User: A lysine sits on a strand beside a hydrophobic patch in my target, the YCII-related domain-containing protein from Mucilaginibacter. How does this nanobody meet that site?

Target: MIHASAYKDPHHVMLFFEEITNAANHQQCLTDRVGYYEELKSNGKVVISGNFWNQDKNFVIVSVSNDDELLHIIENDPAIKQNVLELVKAMPF

Starting nanobody: QVQLQESGGGLVQPGGSLRLSCAASGFTFEFNRMYWVRQAPEKGLEWVSTISAVRGTTYYKESVKGRFTVSRDNAKNTLYLQMNSLKPEDAAQYYCATDFGRESVELLDYRGQGTQVTVSS

The predicted pose of the binder on its target:
């Protein structure tokens, strides 16, 4: 039995975000974002949430099986949709 | 490891056009913000343009707005800079860069060899 090389177990990705200056709906959007990631956590897609707000930067750790799933999570982040945050980088680990 | 390779530079007359390319590998190109920077003789590294991850939002140094267009093709892991209406002051070694890796403020750690743009009459 040959294991298919395209098969991929879930893996962790650390996503780094920066605030976009002067976002009009900043506070409301960030509140909605908390709920968004809590729902993903309940579905096993967020493993450890490092919503770290030292400065304009934060990160989230997700568990995904492929790039399409990762893109879907990022695109539906309320802060990305409303131009409150911008994705800087994604680091698989 | 991160690898970036620029190409497409050359000699052009003022008012001419060039299209630079940057082939990327060793990281998830689609999910990383990308930059164009340049260095002229006896000058420091100068930011030219940025294109964001995912949404593809573009930002430009004021002196190149309207003349330069940054774009990306995530399927080919390639970053582009279309340079139109070139001026002598645009002559420089051009590099692409990314933030991948640690918290380095040194964009130089993640750039290629560069490609030379020369503008002469």
């Amino acid at each position: 039995m040959i294991h298919a090389s395209a098969y991929k177990d879930p893996h962790h990705v650390m996503l780094f975000f920066e605030e976009i200056t002067n976002a009009a709906n900043h506070q409301q959007c960030l509140t909605d974002r908390v709920g968004y990631y809590e729902e993903l956590k309940s579905n096993g897609k967020v493993v450890i949430s490092g919503n770290f707000w030292n400065q304009d930067k934060n990160f989230v750790i997700v568990s995904v099986s492929n790039d399409d799933e990762l893109l879907h999570i990022i695109e539906n982040d309320p802060a990305i949709k409303q131009n409150v945050l911008e994705l800087v980088k994604a680091m698989p680990f | 490891q991160v690898q970036l390779q620029e190409s497409g530079g050359g000699l052009v007359q003022p008012g001419g056009s060039l299209r630079l390319s940057c082939a990327a590998s060793g990281f998830t190109f689609e999910f990383n913000r990308m930059y164009w920077v340049r260095q002229a003789p006896e000058k420091g590294l100068e930011w030219v343009s940025t294109i964001s991850a995912v949404r593809g939002t573009t930002y430009y140094k004021e002196s190149v707005k309207g003349r330069f267009t940054v774009s990306r093709d995530n399927a080919k892991n390639t970053l582009y800079l279309q340079m139109n209406s070139l001026k002598p002051e645009d002559a420089a070694q051009y590099y692409c860069a990314t933030d991948f890796g640690r918290e380095s403020v040194e964009l130089l750690d993640y750039r290629g060899q560069g490609t030379q743009v020369t503008v002469s009459s």

Expert: The binder's Phe31 and Val54 cover the patch around target Leu71 and Ile74. Its Asn32 rests against that lysine, Lys89, while its Arg33 forms salt bridges with target Glu18 and Glu86. Numbering is sequential along each chain, not by an antibody scheme. All structures and outcomes here are computed, with no experimental test.

User: What does aspartate in place of the binder's Glu30 do?

Expert: Predicted binding is unchanged. This CDR1 residue loses its close approach to the like-charged target Asp67 but finds no lasting partner, and binder Thr28 gains a hydrogen bond to the backbone of target Ala90. The start remains the running best.

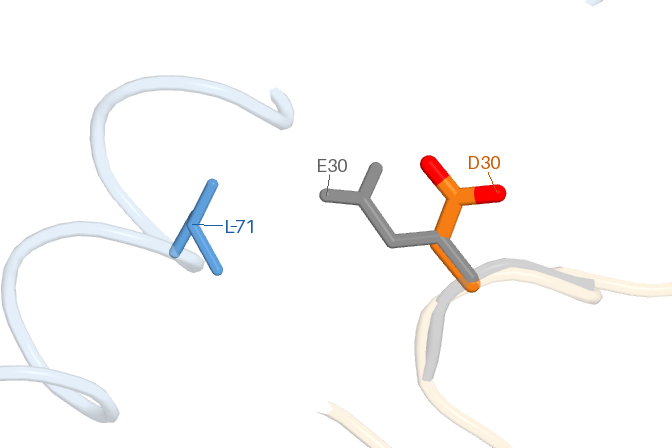
Aspartate (orange) in place of Glu30 (gray), with target Leu71 (blue). These views use one predicted model apiece and draw its polar contacts as dashes; the text counts only contacts that most of the models share.

User: And tyrosine in place of Thr28, with isoleucine in place of Arg55?

Expert: The mutant is about level by the score and is not kept. In CDR1, Thr28 only grazes the target, whereas tyrosine hydrogen-bonds to its His11 and lies against Val13, Leu70 and Pro92. In CDR2, isoleucine retains contact with target Ile80 but loses the hydrogen bond to Asn83. Gain and loss may cancel.

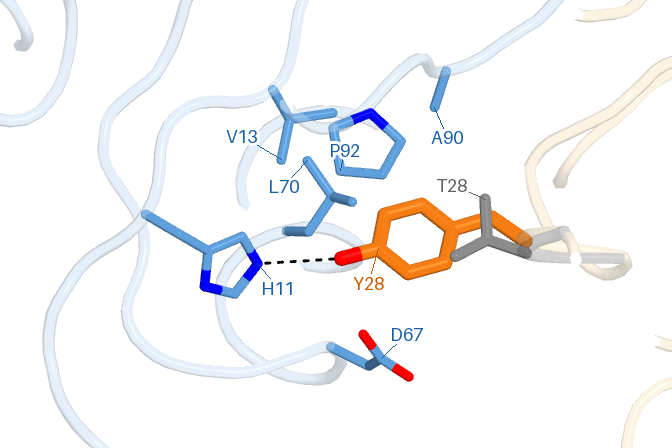
Tyrosine in place of Thr28, with target His11, Val13, Leu70 and Pro92.

User: What about isoleucine in place of Ala53?

Expert: This mutant is far less likely to bind, by the model. The CDR2 alanine sits against target Leu87, and with isoleucine no reliable complex emerges. The space probably suits only a small side chain.

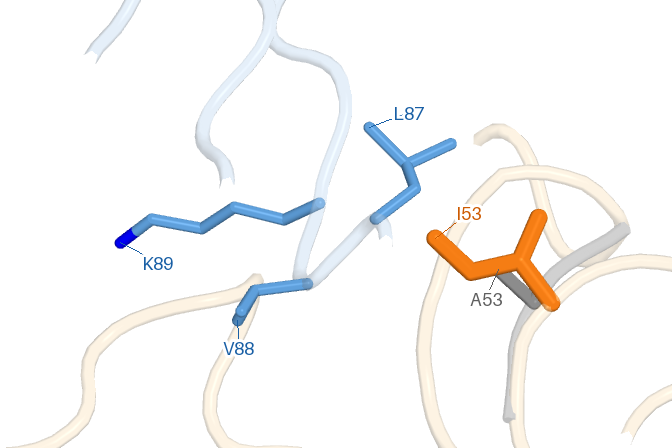
Isoleucine in place of Ala53, overlaid on the earlier pose, with target Leu87, Val88 and Lys89.

User: How does histidine in place of Asn32 fare?

Expert: It is predicted to improve binding and joins the running best. This CDR1 position still touches target Lys89 and adds a hydrogen bond to the Ala90 backbone, while binder Phe100 gains contact with target Met91. The ring may hold its polar group within reach of the strand.

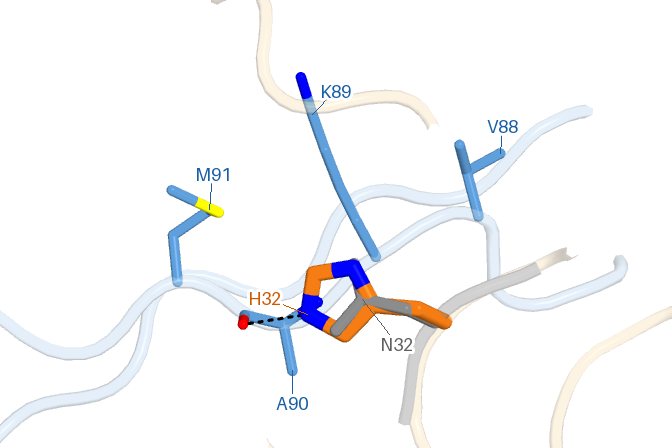
Histidine in place of Asn32, with target Lys89, Ala90 and Met91.

User: Glutamate in place of Arg33?

Expert: Predicted binding is sharply reduced. The CDR1 arginine pairs with target Glu18 and Glu86 and makes a backbone hydrogen bond with Val88, whereas the mutant cannot be placed with confidence. An acid facing two acids is likely repelled.

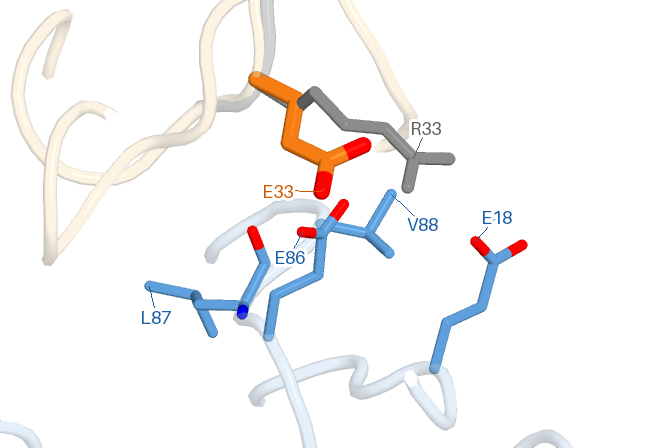
Glutamate in place of Arg33, overlaid on the earlier pose, with target Glu18, Glu86 and Val88.

User: What happens with leucine in place of Val105?

Expert: Predicted binding hardly moves, so valine stays. This CDR3 residue skims target Glu18 and Lys57, and leucine skims only Lys57, apparently too lightly to matter.

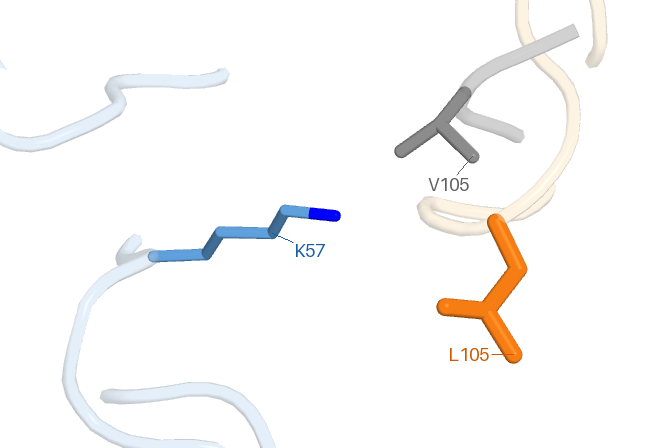
Leucine in place of Val105, with target Lys57 and the old binder overlaid on the new pose.

User: And proline in place of Arg102?

Expert: The mutant is about as likely to bind, by the model, and is set aside. The CDR3 arginine brushes target Phe16, Phe52 and Lys89, and proline keeps faint contact with Phe16 and Lys89.

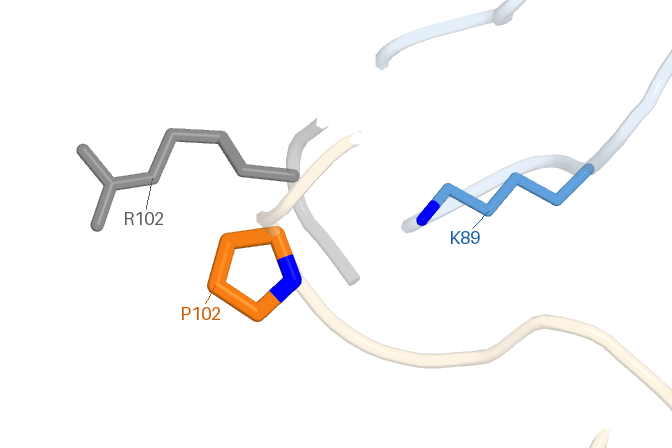
Proline in place of Arg102, with target Lys89.

User: What does tyrosine in place of Glu30 do?

Expert: It is predicted to impair binding. Tyrosine presses against target Asp67 and Leu71, which glutamate scarcely reaches, but binder Phe31 loses its backbone hydrogen bond with target Ala90. The bulky ring may nudge its neighbour out of position.

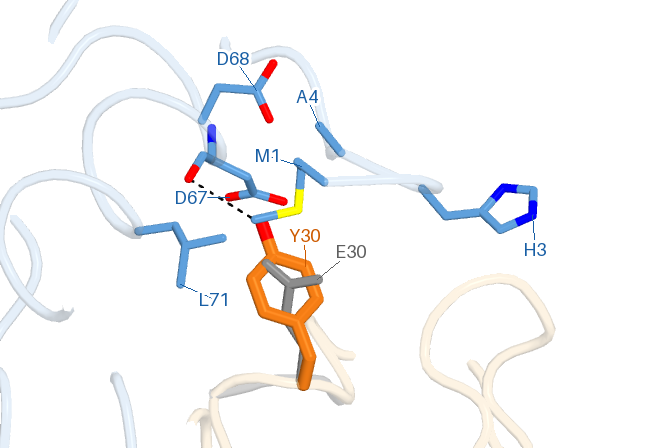
Tyrosine in place of Glu30, with target Asp67, Asp68 and Leu71.

User: Leucine in place of Ala53?

Expert: This mutant is far inferior by the score. Alanine's fit against target Leu87 gives way to an uncertain pose, as with isoleucine, suggesting that size matters more than where the side chain branches.

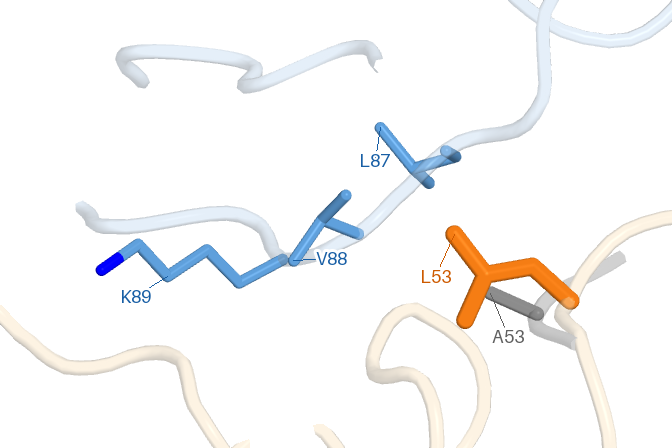
Leucine in place of Ala53, overlaid on the earlier pose, with target Leu87, Val88 and Lys89.

User: How about glutamine in place of His32?

Expert: Predicted binding is greatly reduced. Glutamine still meets target Lys89, but the hydrogen bond to Ala90 disappears, as does binder Phe100's contact with target Met91. A flexible amide seems a poor substitute for the ring.

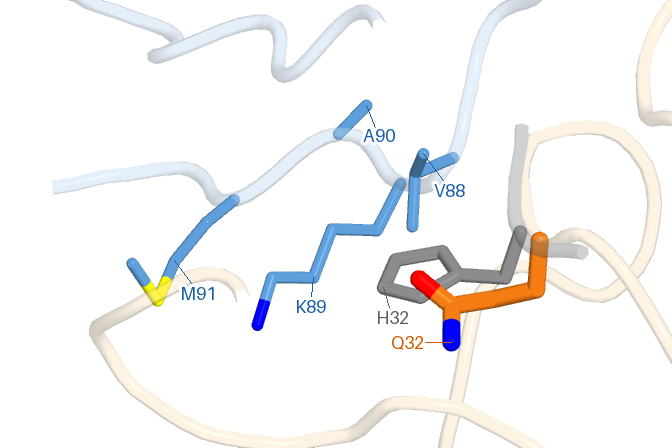
Glutamine in place of His32, with target Lys89, Ala90 and Met91.

User: And isoleucine in place of Glu30?

Expert: The mutant is more likely to bind, by the model, and becomes the running best. A glancing contact with target Leu71 turns into close packing, and binder Arg102 picks up target Phe93. Since aspartate changes little and tyrosine fares worse, a compact hydrophobic group appears to suit this edge of the patch.

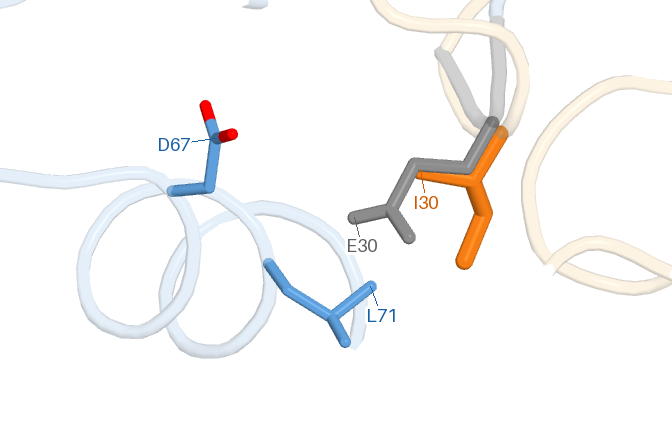
Isoleucine in place of Glu30, with target Asp67 and Leu71.

User: What about lysine in place of Arg55, with glycine in place of Asp99?

Expert: The pair is superior by the score, and both edits carry forward. Lysine keeps arginine's contact with target Ile80 and adds hydrogen bonds to that residue's backbone and to Asn83. Glycine, in CDR3, largely gives up aspartate's contact with target Val88.

The pose shifts: binder Phe100 leaves target Met91 for Phe16, Glu18 and Lys57, while binder Gly101 and Arg102 release target Lys89 and Phe93, respectively. Glycine may let the loop resettle, but neither edit can be credited alone.

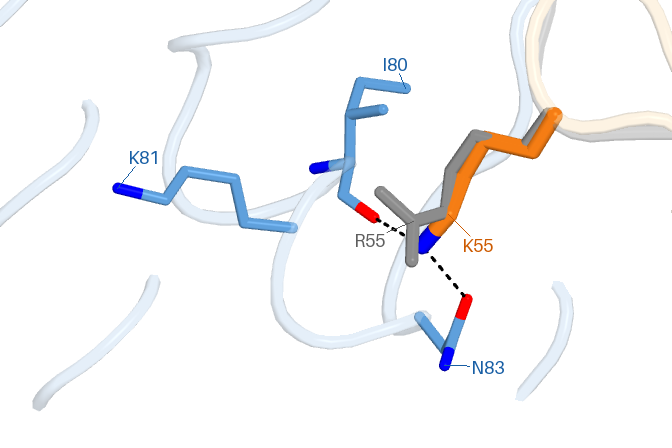
Lysine in place of Arg55, with target Ile80, Lys81 and Asn83.

User: Arginine in place of Ser52, with alanine in place of Gly99?

Expert: Together they are predicted to impair binding severely. In CDR2, serine just reaches target Glu86, while arginine forms a salt bridge with it and touches Ile20. Alanine trades a faint contact with target Val88 for one with Lys89.

The pose moves, and despite some added contacts, binder Tyr59 loses its hold on target Glu86 and binder Phe100 returns from target Phe16 to Met91. Arginine may displace Tyr59, or alanine may constrain CDR3.

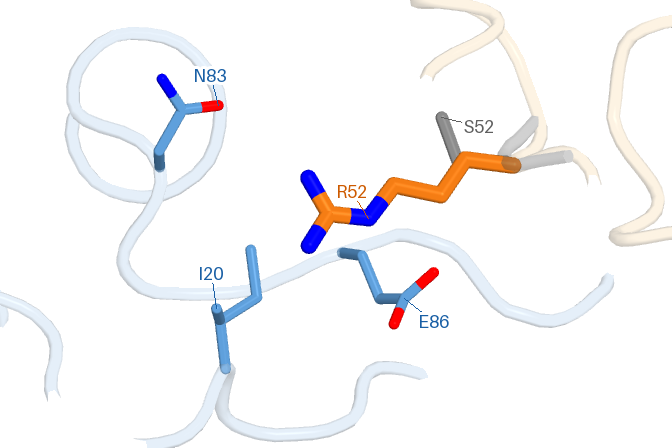
Arginine in place of Ser52, with target Ile20, Asn83 and Glu86.

User: How do tyrosine in place of His32 and serine in place of Glu106 fare?

Expert: Predicted binding is essentially unchanged, so the running best stands. Tyrosine preserves the contact with target Lys89 and the hydrogen bond to Ala90, against which it also packs, supporting the case for a polar ring. Neither residue at CDR3 position 106 steadily engages the target.

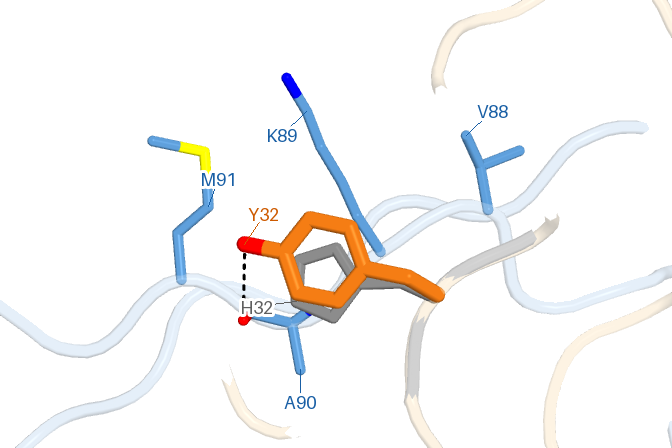
Tyrosine in place of His32, with target Lys89 and Ala90.

User: And leucine in place of Ala53, with histidine in place of Tyr59?

Expert: By the model, this mutant is much less likely to bind. Leucine still meets target Leu87, but histidine lacks the CDR2 tyrosine's hydrogen bond to target Glu86. Binder Phe31 and Val54 lose target Leu87 and Leu71, respectively, and binder His32 loses its bond to target Ala90. Crowding at position 53 would fit the earlier mutants, though histidine may contribute.

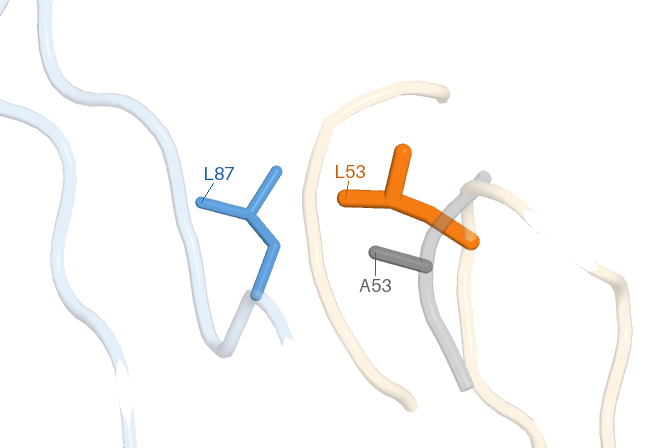
Leucine in place of Ala53, with target Leu87.

User: What does tyrosine in place of Arg102 do?

Expert: It roughly ties by the score and is not adopted. Arginine now grazes target Ile20 and Glu86, and tyrosine only grazes Glu18, so the position seems peripheral.

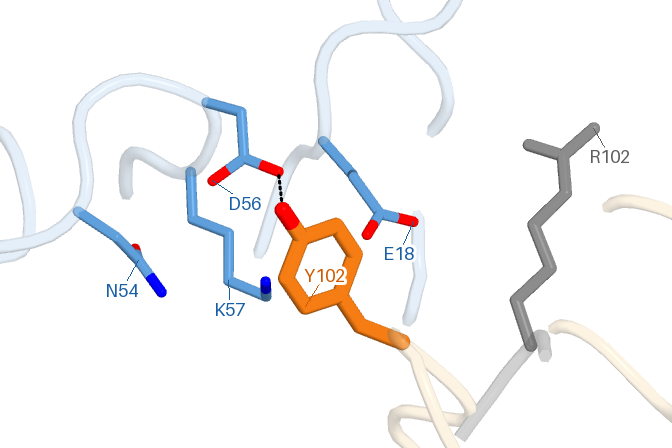
Tyrosine in place of Arg102, with target Glu18 and Lys57 and the old binder overlaid on the new pose.

User: Which design ranks highest overall?

Expert: The one carrying Ile30, His32, Lys55 and Gly99, which is far superior to the start by the score and has a confidently predicted interface.

Its sequence: QVQLQESGGGLVQPGGSLRLSCAASGFTFIFHRMYWVRQAPEKGLEWVSTISAVKGTTYYKESVKGRFTVSRDNAKNTLYLQMNSLKPEDAAQYYCATGFGRESVELLDYRGQGTQVTVSS

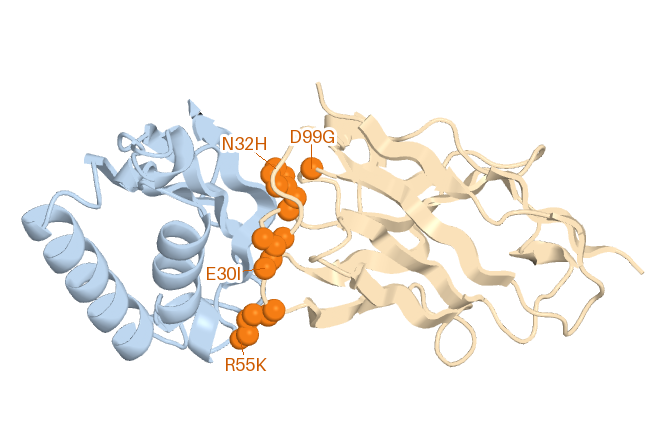
The final complex, with the target pale blue, the binder pale orange and side chains that differ from the start as orange spheres.

User: What does this target want from a binder?

Expert: The predictions favor hydrophobic cover around target Leu71 and Ile74, supplied by binder Phe31, Val54 and a compact residue such as Ile30. Along the strand, they favor a hydrogen-bonding ring at binder position 32 facing target Ala90, with binder Arg33 pairing with target Glu18 and Glu86, and binder Tyr59 also bonding to Glu86.

Binder Lys55 and Gly99 are favored as a pair. In that pose, the lysine reaches target Ile80 and Asn83, binder Phe100 lies against target Phe16 and Val88, and binder Asp109 forms a salt bridge with target Lys89.

On the binder, the predictions argue against bulk at 53, an acid at 33, glutamine at 32, tyrosine at 30, and Arg52 combined with Ala99. The edits tried at 102, 105 and 106 offer little.